Changing a minibinder against a bacterial GTP pyrophosphokinase

The target is a bacterial GTP pyrophosphokinase, possibly one domain of it: MGKKNSLDLAIQIATQAHSGQIDKAGQPYVLHPLRVMFQFDSEKERIVAVLHDVIEDSDMSLSEIKCCGFSDEITEALDCLSRKQAESYDDFIDRILTNKLACIIKIEDIKDNLNVTRLNKLQEKDLKRIYKYHQALGRLNNQFQK

The starting design is a minibinder of 63 residues: EEEREREARRESNRRVAETVLRILGENLEEAAPSASPEEREAYRKELESVKPEVEEFLRRRLQ

Predicted complex (target, then binder):
């Protein structure tokens, strides 16, 4: 049995951090990190997946997550997955490409975001976002092949 | 060896599902004394929205 970098703590952090947040379809935002976590089988992957939006979408900082006792591998991946102020989307993807754990999490994150069947209405602005995501997905899928 | 890995994965999946539902239930219970009716409804909606996602996750992963 491992140390206190448990998946239970990560789920608790994420559900509390996202409590009350609403997605573009009017549903609880917390569904998104949970669905992404459900795509993985290992504890490490599940922890990164469920926490991947916490820094970006809440007041919780990377330092606070580190103080909870998560490994450097986990916190480094989370840092890569947290878009910085004034960082272009392309530069953000470039950072993710340097970290294999962040890449595999981002692939599933994008796949969840591309599921347009959860939208009440598909609009022209959604098409630009879909194009951006599809381009990023191609880059991520190619990075660690061969 | 593969049988042992499959059983461990199934147990892990059950534990994840149980943890998600337990924590969301605890969030609702702990918020209740101080929460507005709107806040309580939001917590309840979160728990109710997550249940079918957990059921689908288990359905796919326990086969």
């Amino acid at each position: 049995m491992g140390k206190k970098n448990s998946l239970d703590l990560a789920i608790q952090i994420a559900t509390q951090a996202h409590s009350g947040q609403i997605d573009k379809a009017g549903q609880p935002y917390v569904l998104h990190p949970l669905r992404v976590m459900f795509q993985f089988d290992s504890e490490k992957e599940r922890i990164v997946a469920v926490l991947h939006d916490v820094i970006e979408d809440s007041d919780m900082s990377l330092s606070e997550i580190k103080c909870c006792g998560f490994s450097d591998e986990i916190t480094e991946a989370l840092d890569c997955l947290s878009r910085k102020q004034a960082e272009s989307y392309d530069d953000f993807i470039d950072r993710i490409l340097t970290n294999k754990l962040a890449c595999i999490i981002k692939i599933e994150d994008i796949k969840d975001n591309l599921n347009v069947t959860r939208l009440n209405k598909l609009q022209e602005k959604d098409l630009k976002r879909i194009y951006k995501y599809h381009q990023a997905l191609g880059r991520l899928n190619n990075q660690f092949q061969k | 060896e593969e049988e042992r890995e499959r059983e461990a994965r199934r147990e892990s999946n059950r534990r994840v599902a149980e943890t998600v539902l337990r924590i969301l239930g605890e969030n609702l219970e702990e918020a209740a004394p101080s929460a507005s009716p709107e806040e309580r409804e939001a917590y309840r909606k979160e728990l109710e929205s997550v249940k079918p996602e957990v059921e689908e996750f288990l359905r796919r992963r326990l086969q």

Two binder helices cover the site. Helix 1 lies against target D8, I11, Q12, T15, L34 and R46. Helix 2 runs from the target loop bearing G20, G26 and P28, across target L31, R35 and F38, to target D41. Everything said here about binding, structures and outcomes alike, is computed rather than measured.

Each round makes changes to the parent sequence, meaning the best binder so far. Residues belong to the binder unless marked as the target's.

Round 1. Is N27H/S49G worth synthesizing if the goal is tighter binding? Result: Likely yes; it is predicted to bind better and becomes the parent sequence. On helix 1, N27 only grazes target T15 and Q16, whereas H27 rests against target T15 and S19 and hydrogen bonds to the serine. On helix 2, G49 gives up most of the packing on target P28 and L31. A ring with polar nitrogens plausibly suits the hydroxyl-bearing patch, but neither change is tested alone.

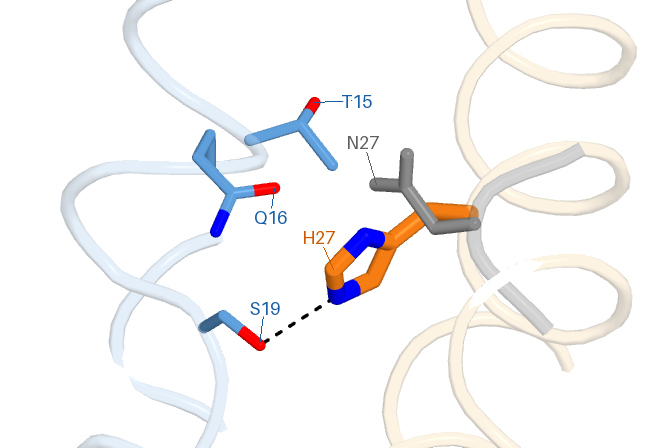
N27H is shown beside target T15, Q16 and S19, with the old side chain gray, the new one orange and target residues blue. In every panel, a dashed line is a polar contact in that particular model; some don't hold up in repeat predictions, and the text doesn't count them.

Round 2. What is the binding consequence of L24D/E53D/F57I/R61G? Result: Greatly reduced predicted binding. In the parent, L24 touches target T15, E53 pairs with target R35, F57 lies against target F38, and R61 holds target D41 and the nearby backbone. The variant cannot be placed reliably, perhaps because it disturbs nonpolar packing and charge pairing together.

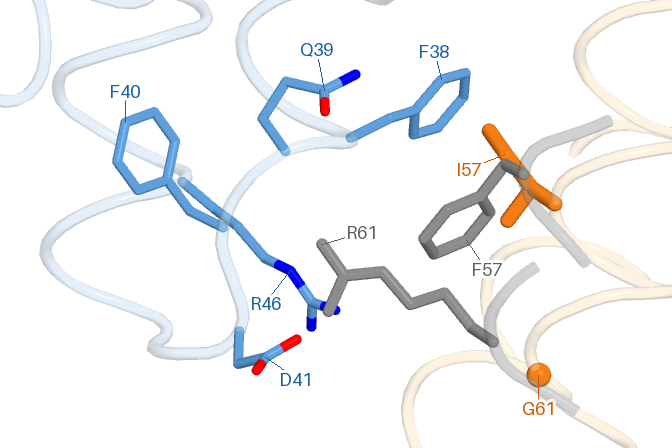
F57I and R61G are overlaid on the parent's pose near target F38, Q39 and D41.

Round 3. Would E53I/F57Y bind less well than the parent sequence? Result: Yes, less well, by prediction. I53 packs against target L31, R35 and F38 but forfeits the salt bridge to that arginine. Y57 stays on target F38 and adds a hydrogen bond to target R46. The new contacts may not repay the lost charge pair.

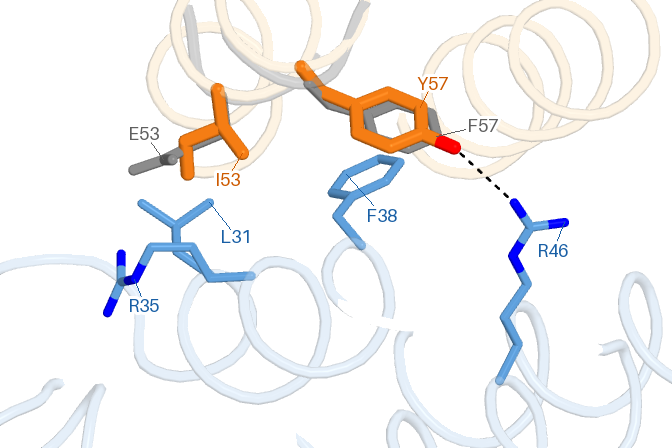
E53I and F57Y are shown with target L31, R35, F38 and R46.

Round 4. Is the R4A/S12D/A42L/K45R version a better binder than the parent sequence? Result: Yes, it is predicted to be better, and all four changes carry forward. On helix 1, D12 turns a hydrogen bond with target R46 into a salt bridge. On helix 2, L42 reaches target G20 and I22, where alanine only skims the glycine. R45 replaces a glancing contact with target P28 by a hydrogen bond to the backbone of target G26. Position 4 has no lasting contact either way. Any of these gains could contribute.

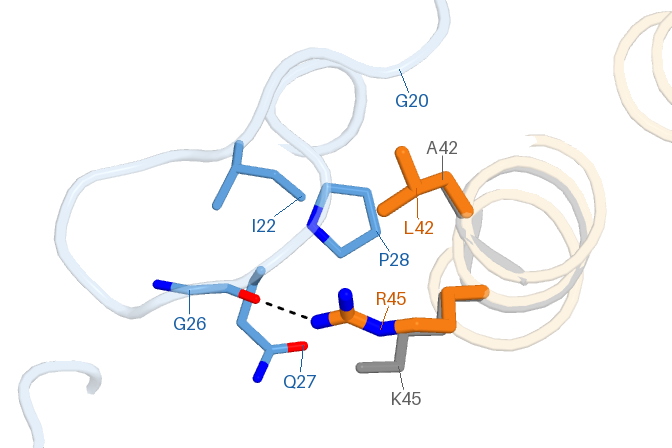
K45R and A42L are shown with target G20, I22, G26 and P28.

Round 5. Does E46K/F57Y strengthen or weaken the complex? Result: It greatly weakens the modelled complex, leaving no dependable pose. The parent's E46, on helix 2, hydrogen bonds to the backbone of target G20 and nestles against target P28 and V30. Lysine reverses the charge and cannot accept that bond. It is the likelier cause, since the round 3 variant still docks with F57Y.

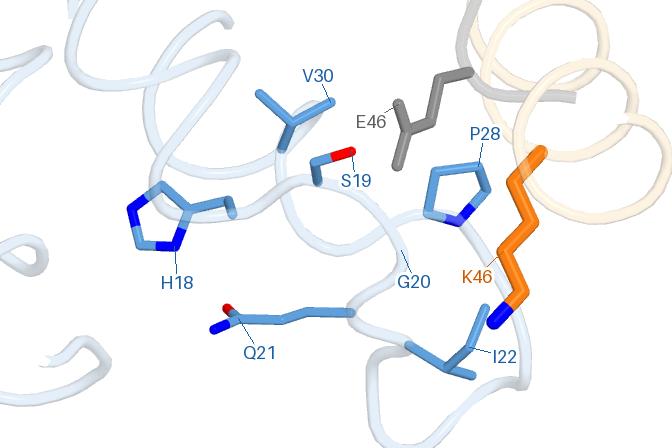
E46K is overlaid on the parent's pose near target G20, P28 and V30.

Round 6. Is R10Q/F57Y worth making for tighter binding? Result: Probably not; predicted binding looks about unchanged, and the parent sequence stays. Position 10 has no stable contact before or after. Y57 keeps target F38 and hydrogen bonds to target R46, but V16 loses that arginine and V54 loses target F38. Tyrosine seems an even trade, which further implicates E46K in round 5.

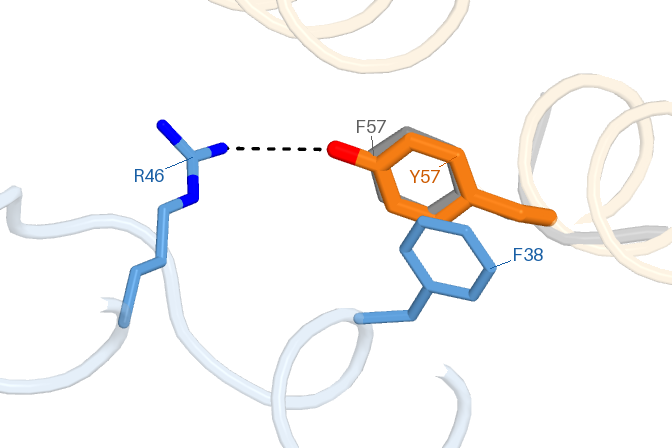
F57Y is shown with target F38 and R46.

Round 7. What does R15L/Y43W do to binding? Result: Predicted binding is sharply reduced. Neither residue at position 15 engages the target consistently. On helix 2, Y43 packs against target S19, while W43 hydrogen bonds to it instead. The larger ring may fit this loop poorly, but the contacts do not explain so large a loss.

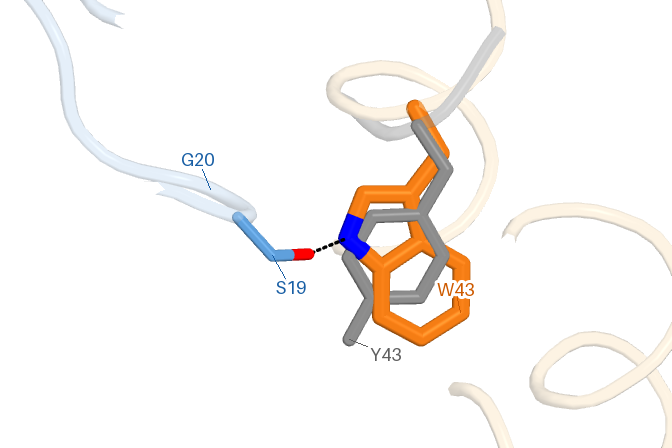
Y43W is shown with target S19 and G20.

Round 8. Would R15E/I23V/H27Y/E46K bind less well than the parent sequence? Result: Yes, far less well in the prediction, with no trustworthy placement. The changes put at risk the packing of I23 on target D8, I11 and Q12, the bond from H27 to target S19, and that from E46 to target G20. E46K is again a suspect, though the other changes may add to the damage.

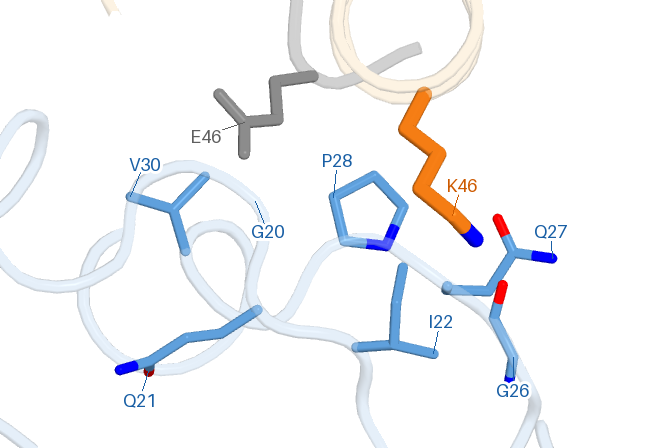
E46K is overlaid on the parent's pose beside target G20, I22, P28 and V30.

Round 9. Is E26L/R61W a better binder than the parent sequence? Result: No, it is predicted to be poorer. Near the end of helix 2, R61 hydrogen bonds to the backbone of target F38 and Q39 and forms a salt bridge with target D41. W61 keeps only the bond to target F38 and merely leans on the aspartate. Position 26 has no regular partner, so the lost arginine is the likelier explanation.

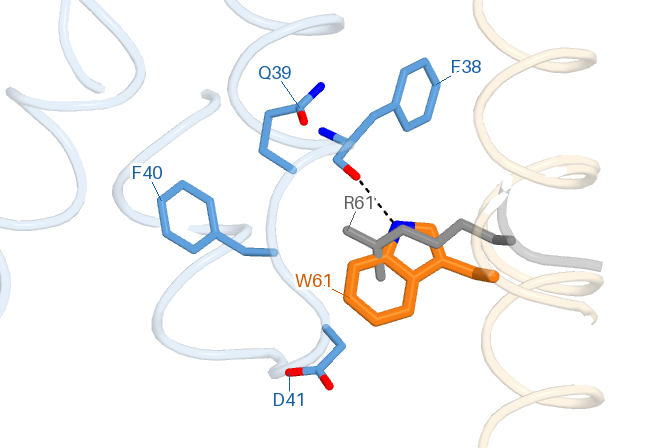
R61W is shown with target F38, Q39, F40 and D41.

Round 10. Does R45Y/E46T strengthen or weaken the complex? Result: It weakens the computed complex. Both new residues touch target P28, but the hydrogen bonds to the backbone of target G26 and G20 vanish, as does packing on target V30. This loop appears to favor side chains that can reach and bond to its exposed backbone.

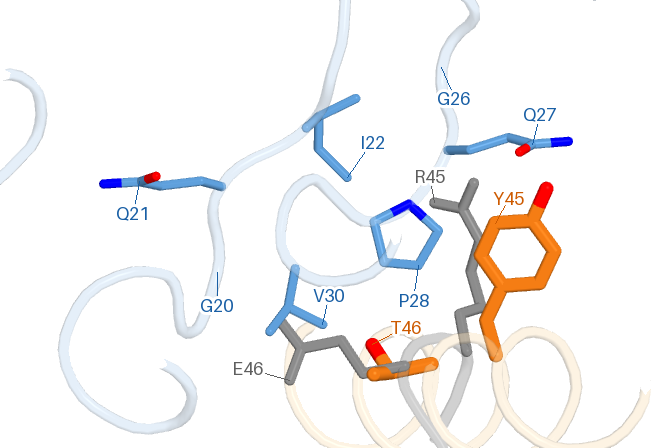
E46T and R45Y are shown with target G20, G26, P28 and V30.

Round 11. Is T19A/L24S/R45F/F57Y worth synthesizing for a tighter complex? Result: No, it is expected to bind far worse, and no convincing pose emerges. In the parent, T19 rests on target D8, L24 on target T15 and L34, and R45 bonds to target G26. Smaller residues probably thin the packing of helix 1, while phenylalanine has no side-chain donor for the loop.

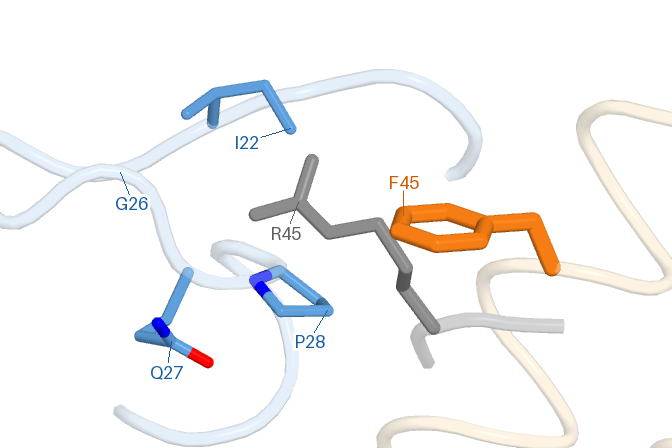
R45F is shown with target I22, G26, Q27 and P28.

Round 12. How does E46D/R61A affect binding? Result: Predicted binding is reduced. D46 keeps the bond to the backbone of target G20 but, being shorter, no longer packs against target P28 and V30. A61 loses the arginine's hydrogen bonds and salt bridge. Packing elsewhere shows both gains and losses, and either change could account for the decline.

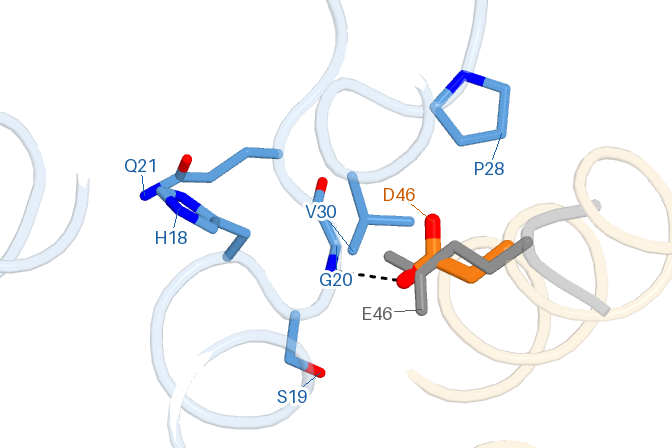
E46D is shown with target G20, P28 and V30.

Round 13. Would V16I/I23T bind less well than the parent sequence? Result: Yes, less well, as modelled. On helix 1, position 16 shifts its contact from target R46 to target L7. T23 keeps target I11 and Q12 but loses target D8, and H27 slips off target T15. Although T19 and V20 gain contact with target I11, a smaller, polar residue at 23 may cover this patch less well.

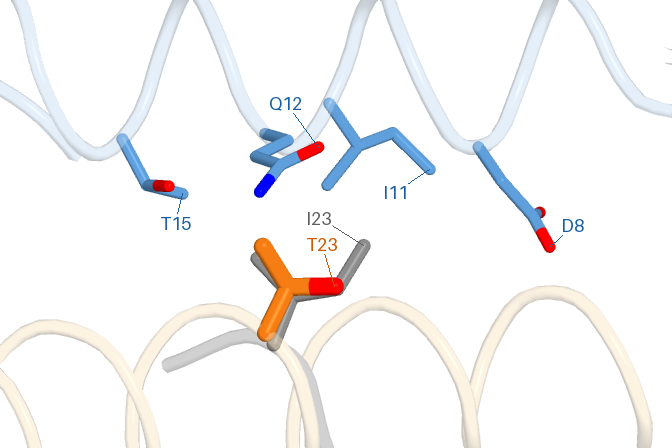
I23T is shown with target D8, I11, Q12 and T15.

Round 14. Is the Y43W/R61Q version a better binder than the parent sequence? Result: No, it is predicted to be far poorer. W43 again trades packing on target S19 for a hydrogen bond, and the shorter, neutral Q61 has no lasting hold on the target. Both tryptophan variants at position 43 fall further than those with R61W or R61A, suggesting that Y43W has a cost of its own.

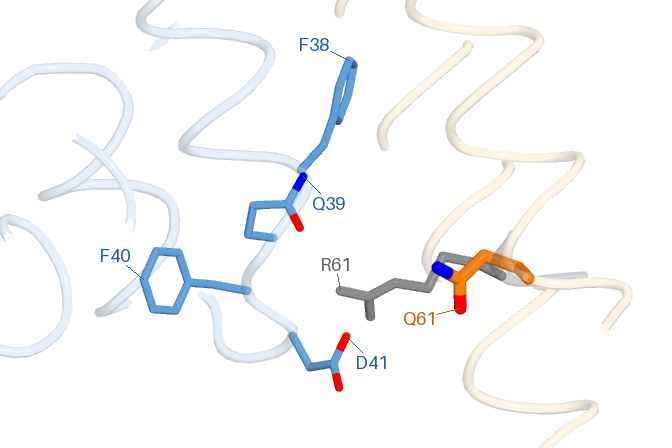
R61Q is shown with target F38, Q39, F40 and D41.

Round 15. Does D12Y/E53R/F57I/R60L strengthen or weaken the complex? Result: It severely weakens the predicted complex, whose arrangement becomes uncertain. The acids that pair with target R46 and R35 are both removed, and R53 would face a like charge. The aromatic partner of target F38 also goes, while R60 only brushes target Q39 to begin with. Lost charge pairing is a plausible cause, though not an isolated one.

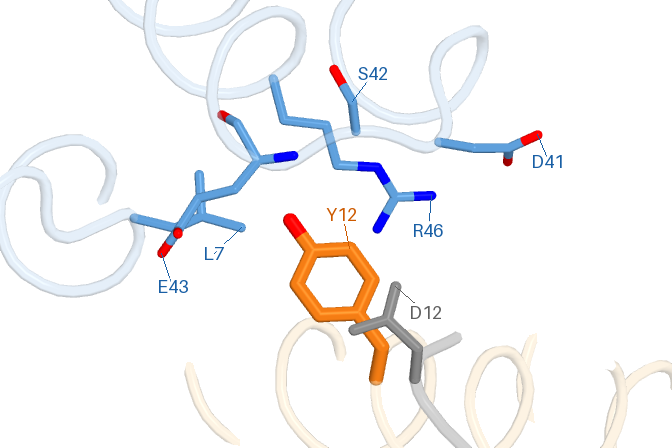
D12Y is shown with target L7, D41 and R46.

Round 16. Is R45Y/K51E worth making if tighter binding is the aim? Result: No, it is predicted to bind worse. Y45 keeps the bond to target G26, adds one to target Q27, and lies against target Q27 and P28. Position 51 has no persistent contact. Elsewhere V50 gains target L34, but E46 loses target V30 and V54 loses target F38. The contacts do not clearly explain the result, although both R45Y variants fall behind.

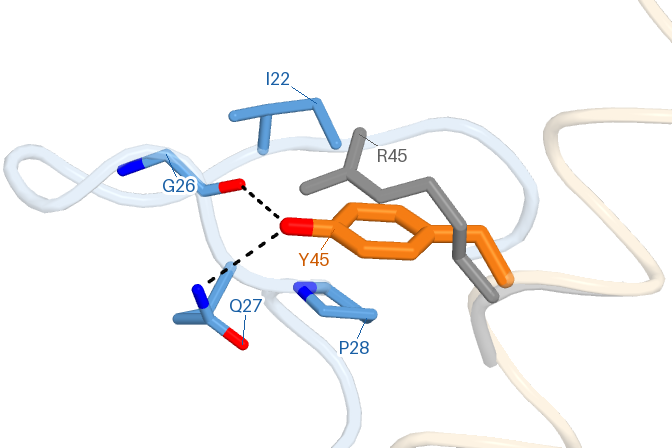
R45Y is shown with target I22, G26, Q27 and P28.

Round 17. What is the binding consequence of V20A/E46K/V50I/R61L? Result: Much reduced predicted binding, without a reliable pose. In the parent, V20 sits against target L34 and F38, and V50 against target L31. The variant reshapes this nonpolar center while replacing E46 and R61, the polar anchors on either side. The loss fits the other E46K rounds but cannot be assigned to one change.

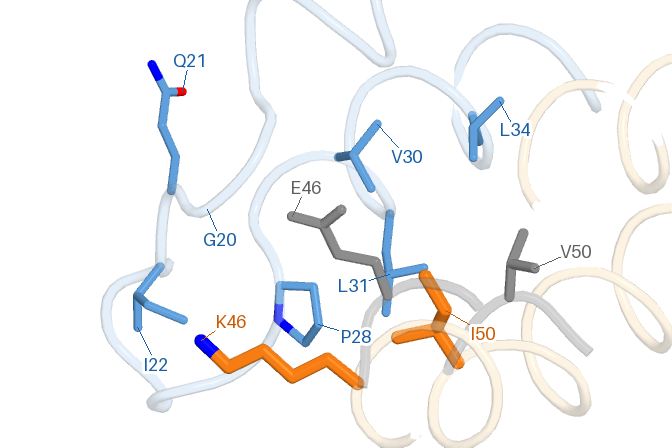
E46K and V50I are overlaid on the parent's pose near target G20, P28, L31 and L34.

The best design overall comes from round 4, carries R4A/S12D/N27H/A42L/K45R/S49G, and is predicted to bind far better than the start: EEEAEREARREDNRRVAETVLRILGEHLEEAAPSASPEERELYRRELEGVKPEVEEFLRRRLQ

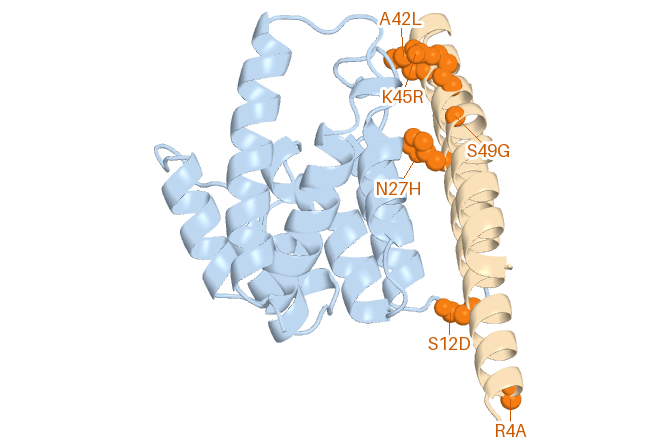
The whole final complex is shown with the target pale blue, the binder pale orange and side chains that differ from the start as orange spheres.

For this target, the predictions favor a nonpolar center flanked by matched polar groups. On helix 1, aliphatic V20, I23 and L24 cover target I11, T15, L34 and F38. On helix 2, V50, V54 and an aromatic residue at 57 cover target L31 and F38, with phenylalanine and tyrosine faring about equally.

Around that center, they favor acids at 12 and 53 facing target R46 and R35, and arginine at 61 for target D41 and the adjacent backbone. R22 pairs with target D8, though it is never varied. Along the target loop from S19 to P28, the favored set is histidine at 27, leucine at 42, tyrosine at 43, and arginine at 45 and glutamate at 46 to reach the backbone.

The predictions most strongly disfavor variants with lysine at 46 or tryptophan at 43, and those that strip several contacts at once. They also go against shortening E46, replacing E53 or R61, placing an aromatic ring at 45, and putting small polar residues at 23 or 24. Because every round combines changes, each preference at a single position remains an inference.